Target, a DUF192 domain-containing protein from an Omnitrophica bacterium: MVIFYVLQRPQQPVQVCSASPANGGANVCVNVEVVSSKKDTQRGLQGRKGLGHNRGILFVFDRDDRYRFWMKDMKFPIDIIWLDRQDRIVAINENVPPCPADPCPVYIPPANARYVLEVSAGFSRAHDLKPGGRVIVKGIRWTKLQT

Starting binder, a nanobody: QVQLVESGGGLVQAGGSLRLSCAASGRTSSIFEMGWFRQAQGKEREFVATILLSGGRTYYTNSVKGRFTISRDDATNTVYLQMNSLKPEDTAIYYCAALEPSDSRVYSFLDDTKYWGQGTQVTVSS

This is the structural model for those sequences.
């Protein structure tokens, strides 16, 4: 018997929220587009002018690894935030610039991640996100499959 | 299209050093990251070190930091792993690996490595 876990299509918006509000106020949340397949990670971001206010992209992986990211063909800067499977921040690359031509820099976390959150550049500093901190991921559901 | 040939493995006493080499040949202009994995008897293949061809930044697994150094000779497309202060737990087959660009914004070194060498045995005796 082999058990697999697959990401279910969300029935409501997926959000990532801060656990430590910057000014002692309420948690800050972003609505995220979830990316979980290699096809969706291809050049689908090419040509975008930005992410918009309080929006981001959440990459969801099916195993822990040190996922490499690059900015080839991106048009705007972002913050890249690596998260482990307990929703702890492993690393942040702030204000990562687009790469218009090869060779492009590659960004690698210092430890394994399960998710990667991309938000507009400056978001991490504005909300005091730091390695070792936590976020709250809402709306992600995994379906257990047996074969 | 790309061939990787490792050399420099062997038997060494604990505390000793070895230098592994990996020569890349063929259509190497498409490679943007090279590195080393190792596999001990009965264990999964594990990441050891990588070097990015753009900028030359290096990354290491924690158990080898400060003891191993990865480097590259751009003129010969050869990557080296200098292994110092070797321990019996470093005993493994060491594999050279190379990634070429994908059309994806994200990749995993293990899942997306396209080229592997045949491996070179490193044995560290106590």
């Amino acid at each position: 018997m082999v058990i697999f876990y697959v990401l279910q299509r969300p029935q409501q918006p997926v959000q990532v929220c801060s656990a430590s509000p910057a000014n002692g106020g309420a948690n800050v949340c972003v609505n995220v587009e979830v990316v979980s397949s290699k096809k969706d990670t291809q050049r689908g971001l090419q040509g975008r002018k930005g992410l918009g206010h309080n929006r981001g992209i959440l990459f969801v992986f099916d195993r822990d690894d040190r996922y490499r990211f690059w900015m080839k063909d991106m048009k705007f800067p972002i913050d890249i935030i690596w998260l482990d499977r307990q929703d702890r921040i492993v690393a942040i690359n702030e204000n990562v610039p687009p790469c218009p031509a090869d060779p492009c820099p590659v960004y690698i976390p210092p430890a394994n991640a399960r998710y990667v959150l991309e938000v507009s550049a400056g978001f991490s500093r504005a909300h005091d996100l730091k390695p070792g901190g936590r976020v709250i991921v809402k709306g992600i559901r995994w379906t257990k499959l047996q074969t | 299209q790309v061939q990787l040939v490792e050399s420099g493995g062997g038997l060494v006493q604990a505390g000793g050093s070895l230098r592994l080499s990996c020569a890349a040949s063929g259509r190497t202009s498409s490679i943007f990251e090279m590195g080393w994995f190792r596999q001990a008897q009965g264990k999964e293949r594990e990441f050891v070190a990588t070097i990015l061809l753009s900028g030359g930044r290096t990354y290491y697994t924690n158990s080898v930091k400060g003891r191993f150094t990865i480097s590259r000779d751009d003129a010969t497309n050869t990557v080296y792993l200098q292994m110092n202060s070797l321990k019996p737990e470093d005993t493994a087959i060491y594999y050279c690996a190379a990634l070429e660009p994908s059309d994806s914004r994200v990749y995993s070194f293990l899942d997306d490595t396209k080229y592997w060498g045949q491996g070179t045995q490193v044995t560290v005796s106590s």

The target site brings together a helix bearing Lys38 and Thr41, strand residues including Phe61 and Glu118, a loop from Arg63 to Met74, and a hydrophobic patch at Val106 and Ile108. The binder's CDR3 lies along the loop, while CDR2 faces the patch. Numbering is sequential along each chain and follows no antibody scheme. All complexes here are computer models, and all outcomes are predictions drawn from them rather than measurements.

## Variant 1

Problem: Assume P101A is introduced into the binder's CDR3. Is binding predicted to drop?

Solution: No, it is predicted to rise. Pro101 only grazes target Trp70, and alanine makes no steady contact, but binder Asp103 gains a backbone hydrogen bond to target Gln46. Removing proline's constraint may let the loop settle better. This variant becomes the working design.

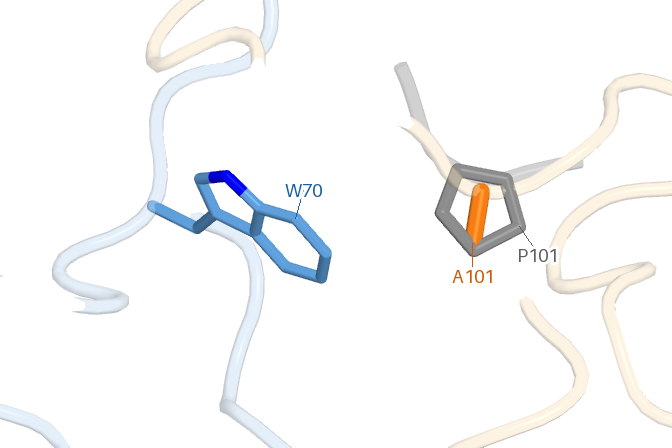
P101A is shown near target Trp70, with the old side chain gray, the new one orange and the target blue. These views use one predicted model apiece and draw its polar contacts as dashes; the text counts only contacts that most of the models share.

## Variant 2

Problem: Is L52I/S108G predicted to improve on the working design?

Solution: No, it is a large step backward. Beforehand, CDR2's Leu52 rests against target Ile108, while CDR3's Ser108 hydrogen-bonds to target Asp65 and lies against Tyr67. The variant yields no reliable binding pose, so contacts cannot explain the loss or divide the blame.

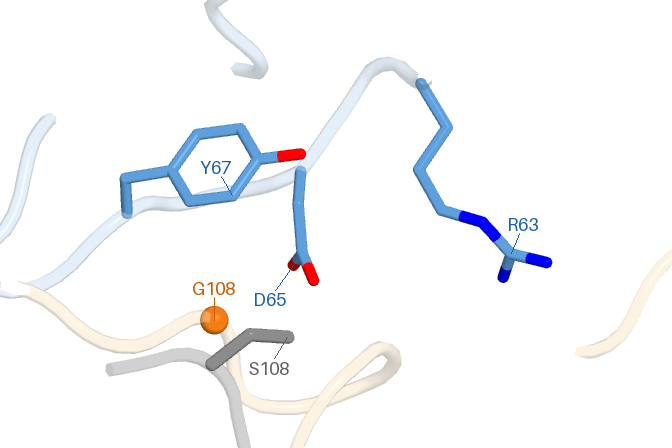
S108G is shown with target Arg63, Asp65 and Tyr67.

## Variant 3

Problem: Rate S102G/S108Y for predicted binding: helps, hurts, or neutral?

Solution: It hurts badly. CDR3 position 102 stays peripheral. Binder Tyr108 reaches target Thr41 and Phe61 and still meets Tyr67, but loses serine's hydrogen bond to Asp65. A small polar residue may suit this spot better, although glycine could also loosen the loop.

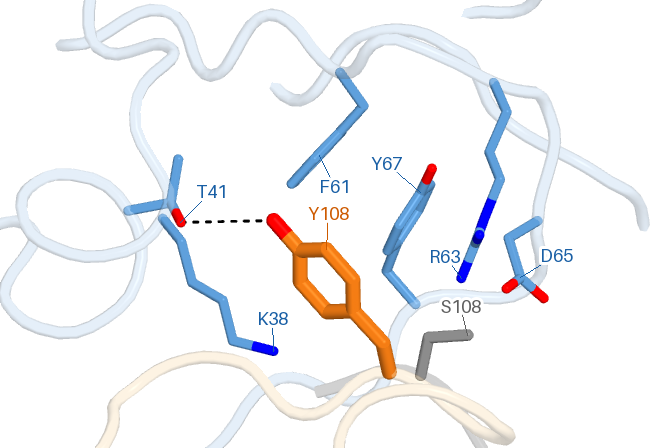
S108Y is shown with target Thr41, Phe61, Asp65 and Tyr67.

## Variant 4

Problem: Suppose the binder receives F32I/V106Y. Is binding predicted to drop?

Solution: No, it is predicted to rise. In CDR3, Tyr106 keeps valine's contacts with target Thr41, Phe61, Tyr67 and Phe69 and extends to target Phe59. The larger ring plausibly fills this aromatic pocket better. CDR1's Ile32 merely brushes target Trp70, where phenylalanine had no steady contact, but its contribution cannot be separated. Both changes are kept.

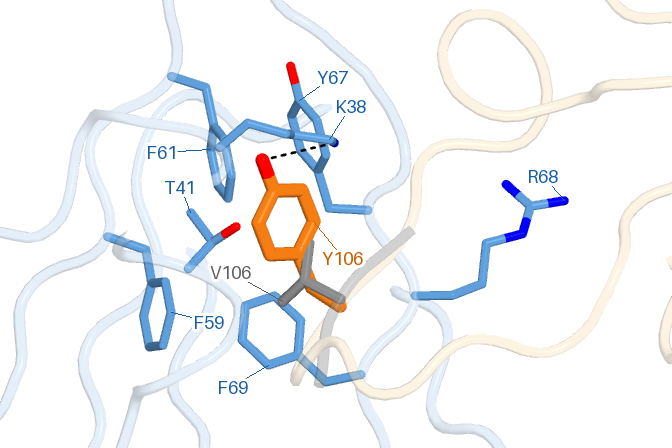
V106Y is shown among target Thr41, Phe59, Phe61, Tyr67 and Phe69.

## Variant 5

Problem: Is Y59V/L110G predicted to be an improvement on the working design?

Solution: Yes, it is an improvement. CDR2's Val59 retains tyrosine's contact with target Ile108 and adds Arg66, while binder Thr50 gains a hydrogen bond to target Arg68. In CDR3, Gly110 gives up leucine's faint contacts with target Arg63 and Asp65. Less bulk at either position may let the surfaces fit more closely. Both changes carry forward.

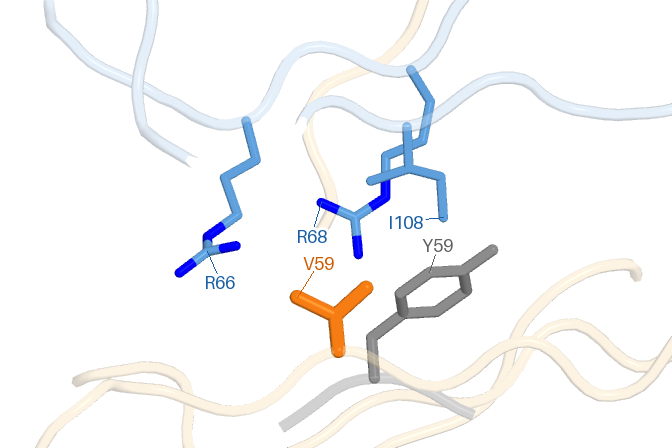
Y59V is shown with target Arg66, Arg68 and Ile108.

## Variant 6

Problem: Is A101L/Y106V expected to help binding, hurt it, or be neutral?

Solution: It hurts. Binder Leu101 sits against target Trp70 more fully than alanine does, but valine at binder position 106 no longer reaches target Lys38 or Phe59. The emptier pocket probably outweighs any gain from leucine.

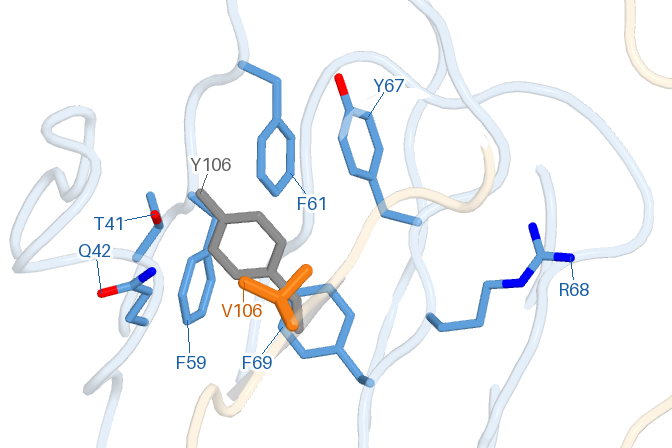
Y106V is shown with target Thr41, Phe59, Phe61, Tyr67 and Phe69.

## Variant 7

Problem: Assume V59T is introduced. Is binding predicted to drop?

Solution: No, it is predicted to stay level. Threonine, branched like valine and similar in size, keeps the contact with target Ile108 but loses Arg66. That second contact therefore seems dispensable. The working design retains valine.

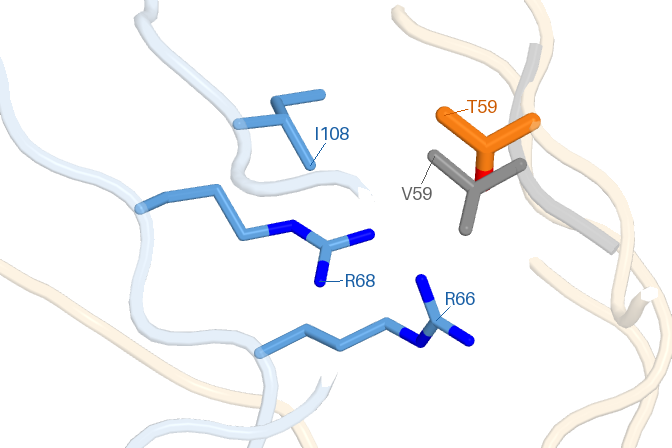
V59T is shown beside target Arg66, Arg68 and Ile108.

## Variant 8

Problem: Is L52S predicted to improve on the working design?

Solution: No, it is a step backward. Binder Leu52 covers target Val106 and Ile108, whereas the short, polar serine holds no steady contact. This single change suggests that hydrophobic coverage of the patch matters.

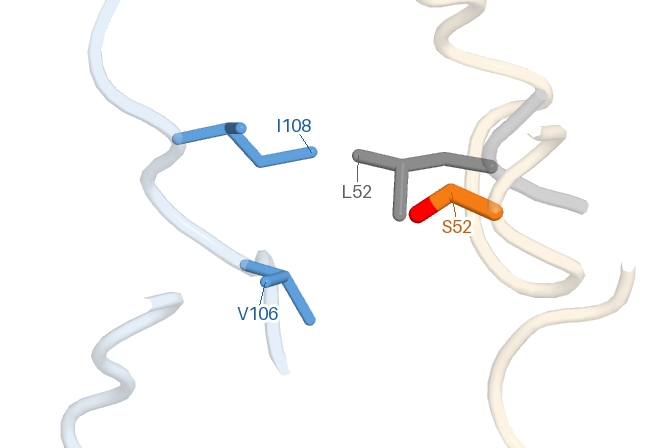
L52S is shown with target Val106 and Ile108.

## Variant 9

Problem: Rate the predicted effect of S108P/D111E: helps, hurts, or neutral?

Solution: It hurts greatly. In CDR3, Pro108 still meets target Tyr67 but cannot supply serine's hydrogen bond to Asp65. Binder Glu111 preserves aspartate's salt bridge with target Arg63. Elsewhere, despite some new contacts, binder Thr50 loses target Arg68 and binder Tyr106 loses target Phe59. Proline is the likelier cause, though it is not tested alone.

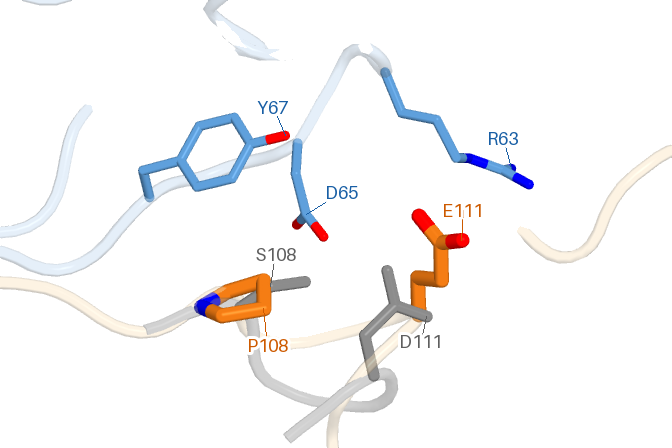
S108P/D111E is shown with target Arg63, Asp65 and Tyr67.

## Variant 10

Problem: If S102H/D103E is introduced, is binding predicted to drop?

Solution: No, it is predicted to hold steady. CDR3's His102, like serine, only skims target Trp70 and Lys72. Binder Glu103 loses aspartate's salt bridge to target Lys72 and backbone hydrogen bond to Gln46, and approaches the negative Asp73. These interactions may count for little, or binder Ile32's closer contact with target Trp70 may compensate. Neither change is kept.

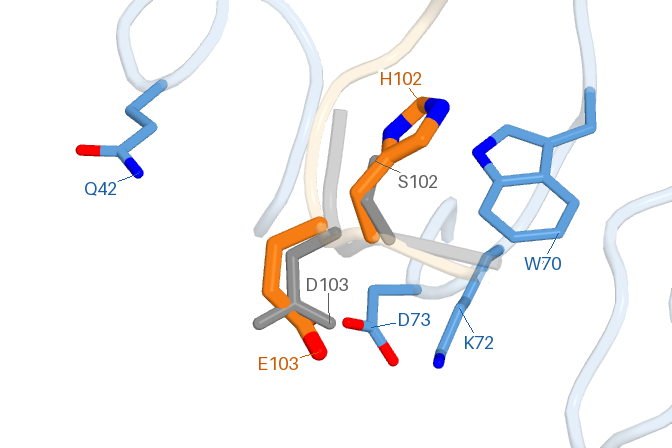
S102H/D103E is shown with target Gln42, Trp70, Lys72 and Asp73.

## Variant 11

Problem: Is L52T/Y106V expected to bind better than the working design?

Solution: No, it is expected to bind less well. Binder Thr52 reduces leucine's coverage of the hydrophobic patch to a glancing contact with target Ile108. Binder Val106 again falls short of target Lys38 and Phe59. Both losses of packing plausibly contribute.

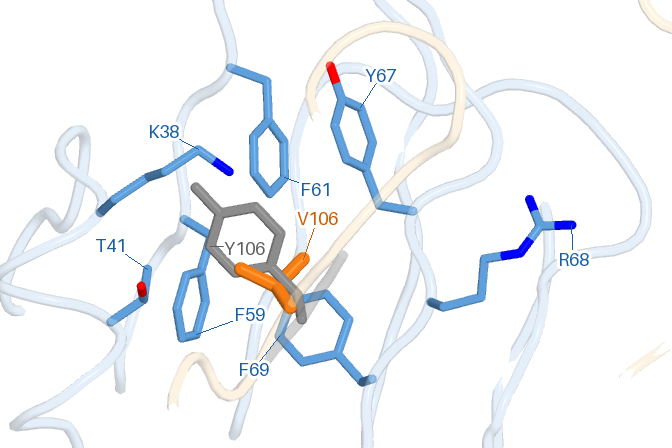
Y106V is shown amid target Lys38, Phe59, Phe61, Tyr67 and Phe69.

## Variant 12

Problem: Rate F109S for predicted binding: helps, hurts, or neutral?

Solution: It hurts severely. CDR3's Phe109 touches target Asp65 and Arg68 only lightly, and Ser109 forms hydrogen bonds to both. However, binder Thr50 and Ser108 lose their own bonds to those residues, and binder Leu52 loses target Ile108. The ring may support the binder's shape in a way that new hydrogen bonds cannot replace.

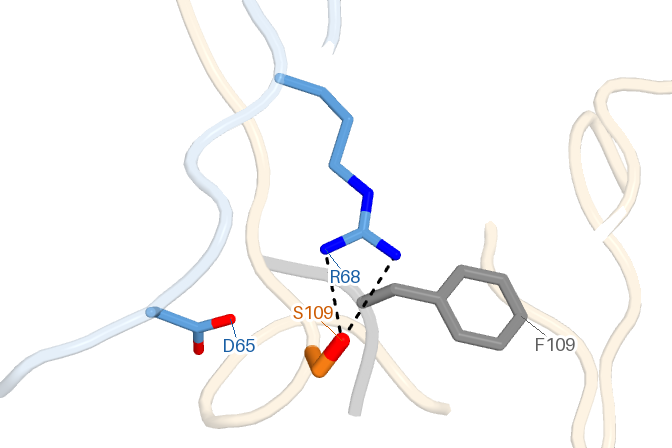
F109S is shown with target Asp65 and Arg68.

## Variant 13

Problem: Assume D103S is introduced. Is binding predicted to fall?

Solution: No, it is predicted to stay about the same. Binder Ser103 keeps the backbone hydrogen bond to target Gln46 but forfeits the salt bridge to Lys72, with some contacts shifting elsewhere. As in variant 10, that bridge appears optional. The working design keeps aspartate.

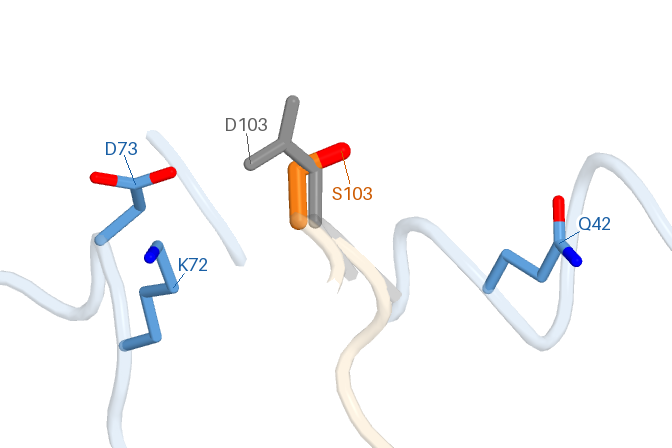
D103S is shown near target Gln42, Lys72 and Asp73.

## Variant 14

Problem: Is R57S predicted to improve on the working design?

Solution: No, the two are roughly equal. CDR2's Arg57 just grazes target Ile108, and serine makes no lasting contact, so there seems little to lose. The change is not adopted.

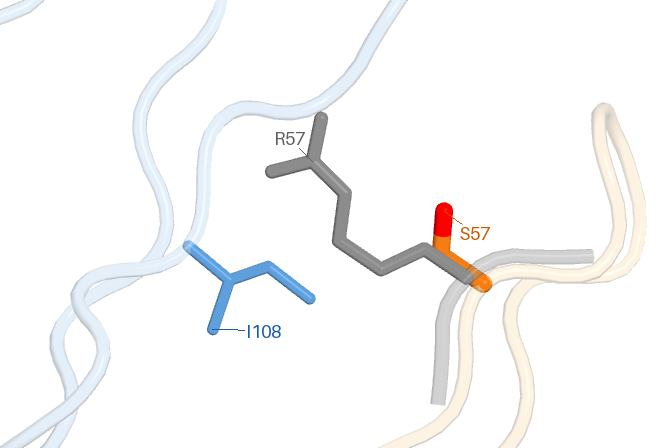
R57S is shown beside target Ile108.

## Variant 15

Problem: Is L52N/V59Y predicted to help, hurt, or be neutral?

Solution: It hurts by a wide margin. In CDR2, polar Asn52 makes only faint contact with target Val106 and Ile108, which leucine covers. Binder Tyr59 keeps target Ile108 but loses valine's contact with Arg66. Variants 5 and 8 suggest that both changes could contribute.

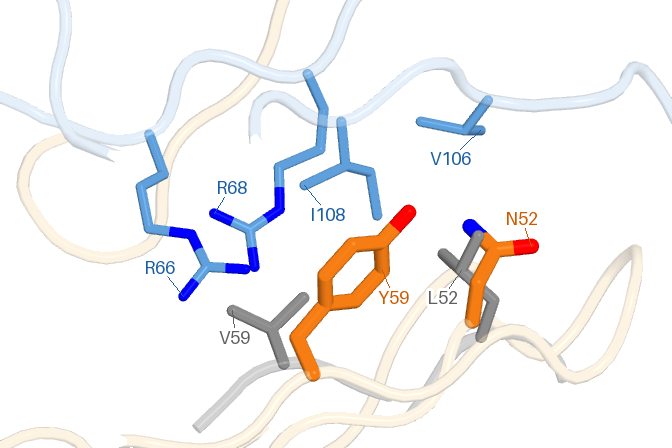
L52N/V59Y is shown with target Arg66, Arg68, Val106 and Ile108.

## The resulting design

The best design carries F32I/Y59V/P101A/V106Y/L110G. Its interface is modelled with confidence, and it is predicted to bind far better than the start.

Final binder: QVQLVESGGGLVQAGGSLRLSCAASGRTSSIIEMGWFRQAQGKEREFVATILLSGGRTVYTNSVKGRFTISRDDATNTVYLQMNSLKPEDTAIYYCAALEASDSRYYSFGDDTKYWGQGTQVTVSS

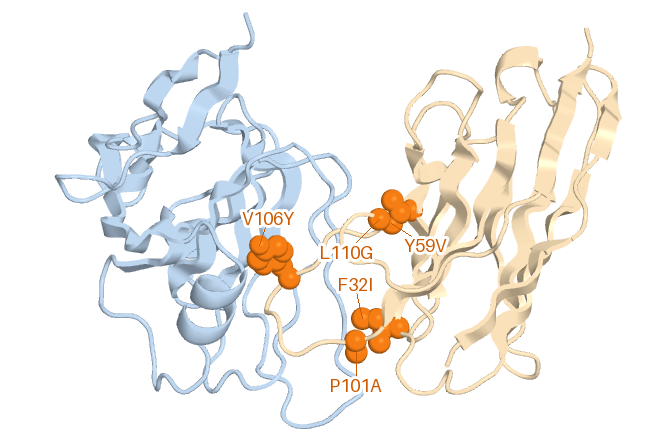
The whole final complex is shown with the target pale blue, the binder pale orange and side chains that differ from the start as orange spheres.

## What the target wants

In the models, CDR3 carries most of the interface. Binder Arg105 and Tyr107 pair backbone to backbone with target Trp70 and Arg68. Binder Arg105, Asp111 and Asp112, along with CDR1's Glu33, form salt bridges to target Glu118, Arg63, Lys38 and Arg68, respectively, though no variant tests their removal.

On the binder, the predictions favor tyrosine at 106 to fill the aromatic pocket, serine at 108 to hydrogen-bond with target Asp65, phenylalanine at 109, and leucine at 52 to cover the hydrophobic patch. They also favor alanine over proline at 101, and a compact, branched residue at 59 alongside glycine at 110. Positions 57, 102 and 103 appear more tolerant.

The predictions argue against polar replacements at 52, shrinking 106, and disturbing Ser108 or Phe109, even when the substitute brings new contacts.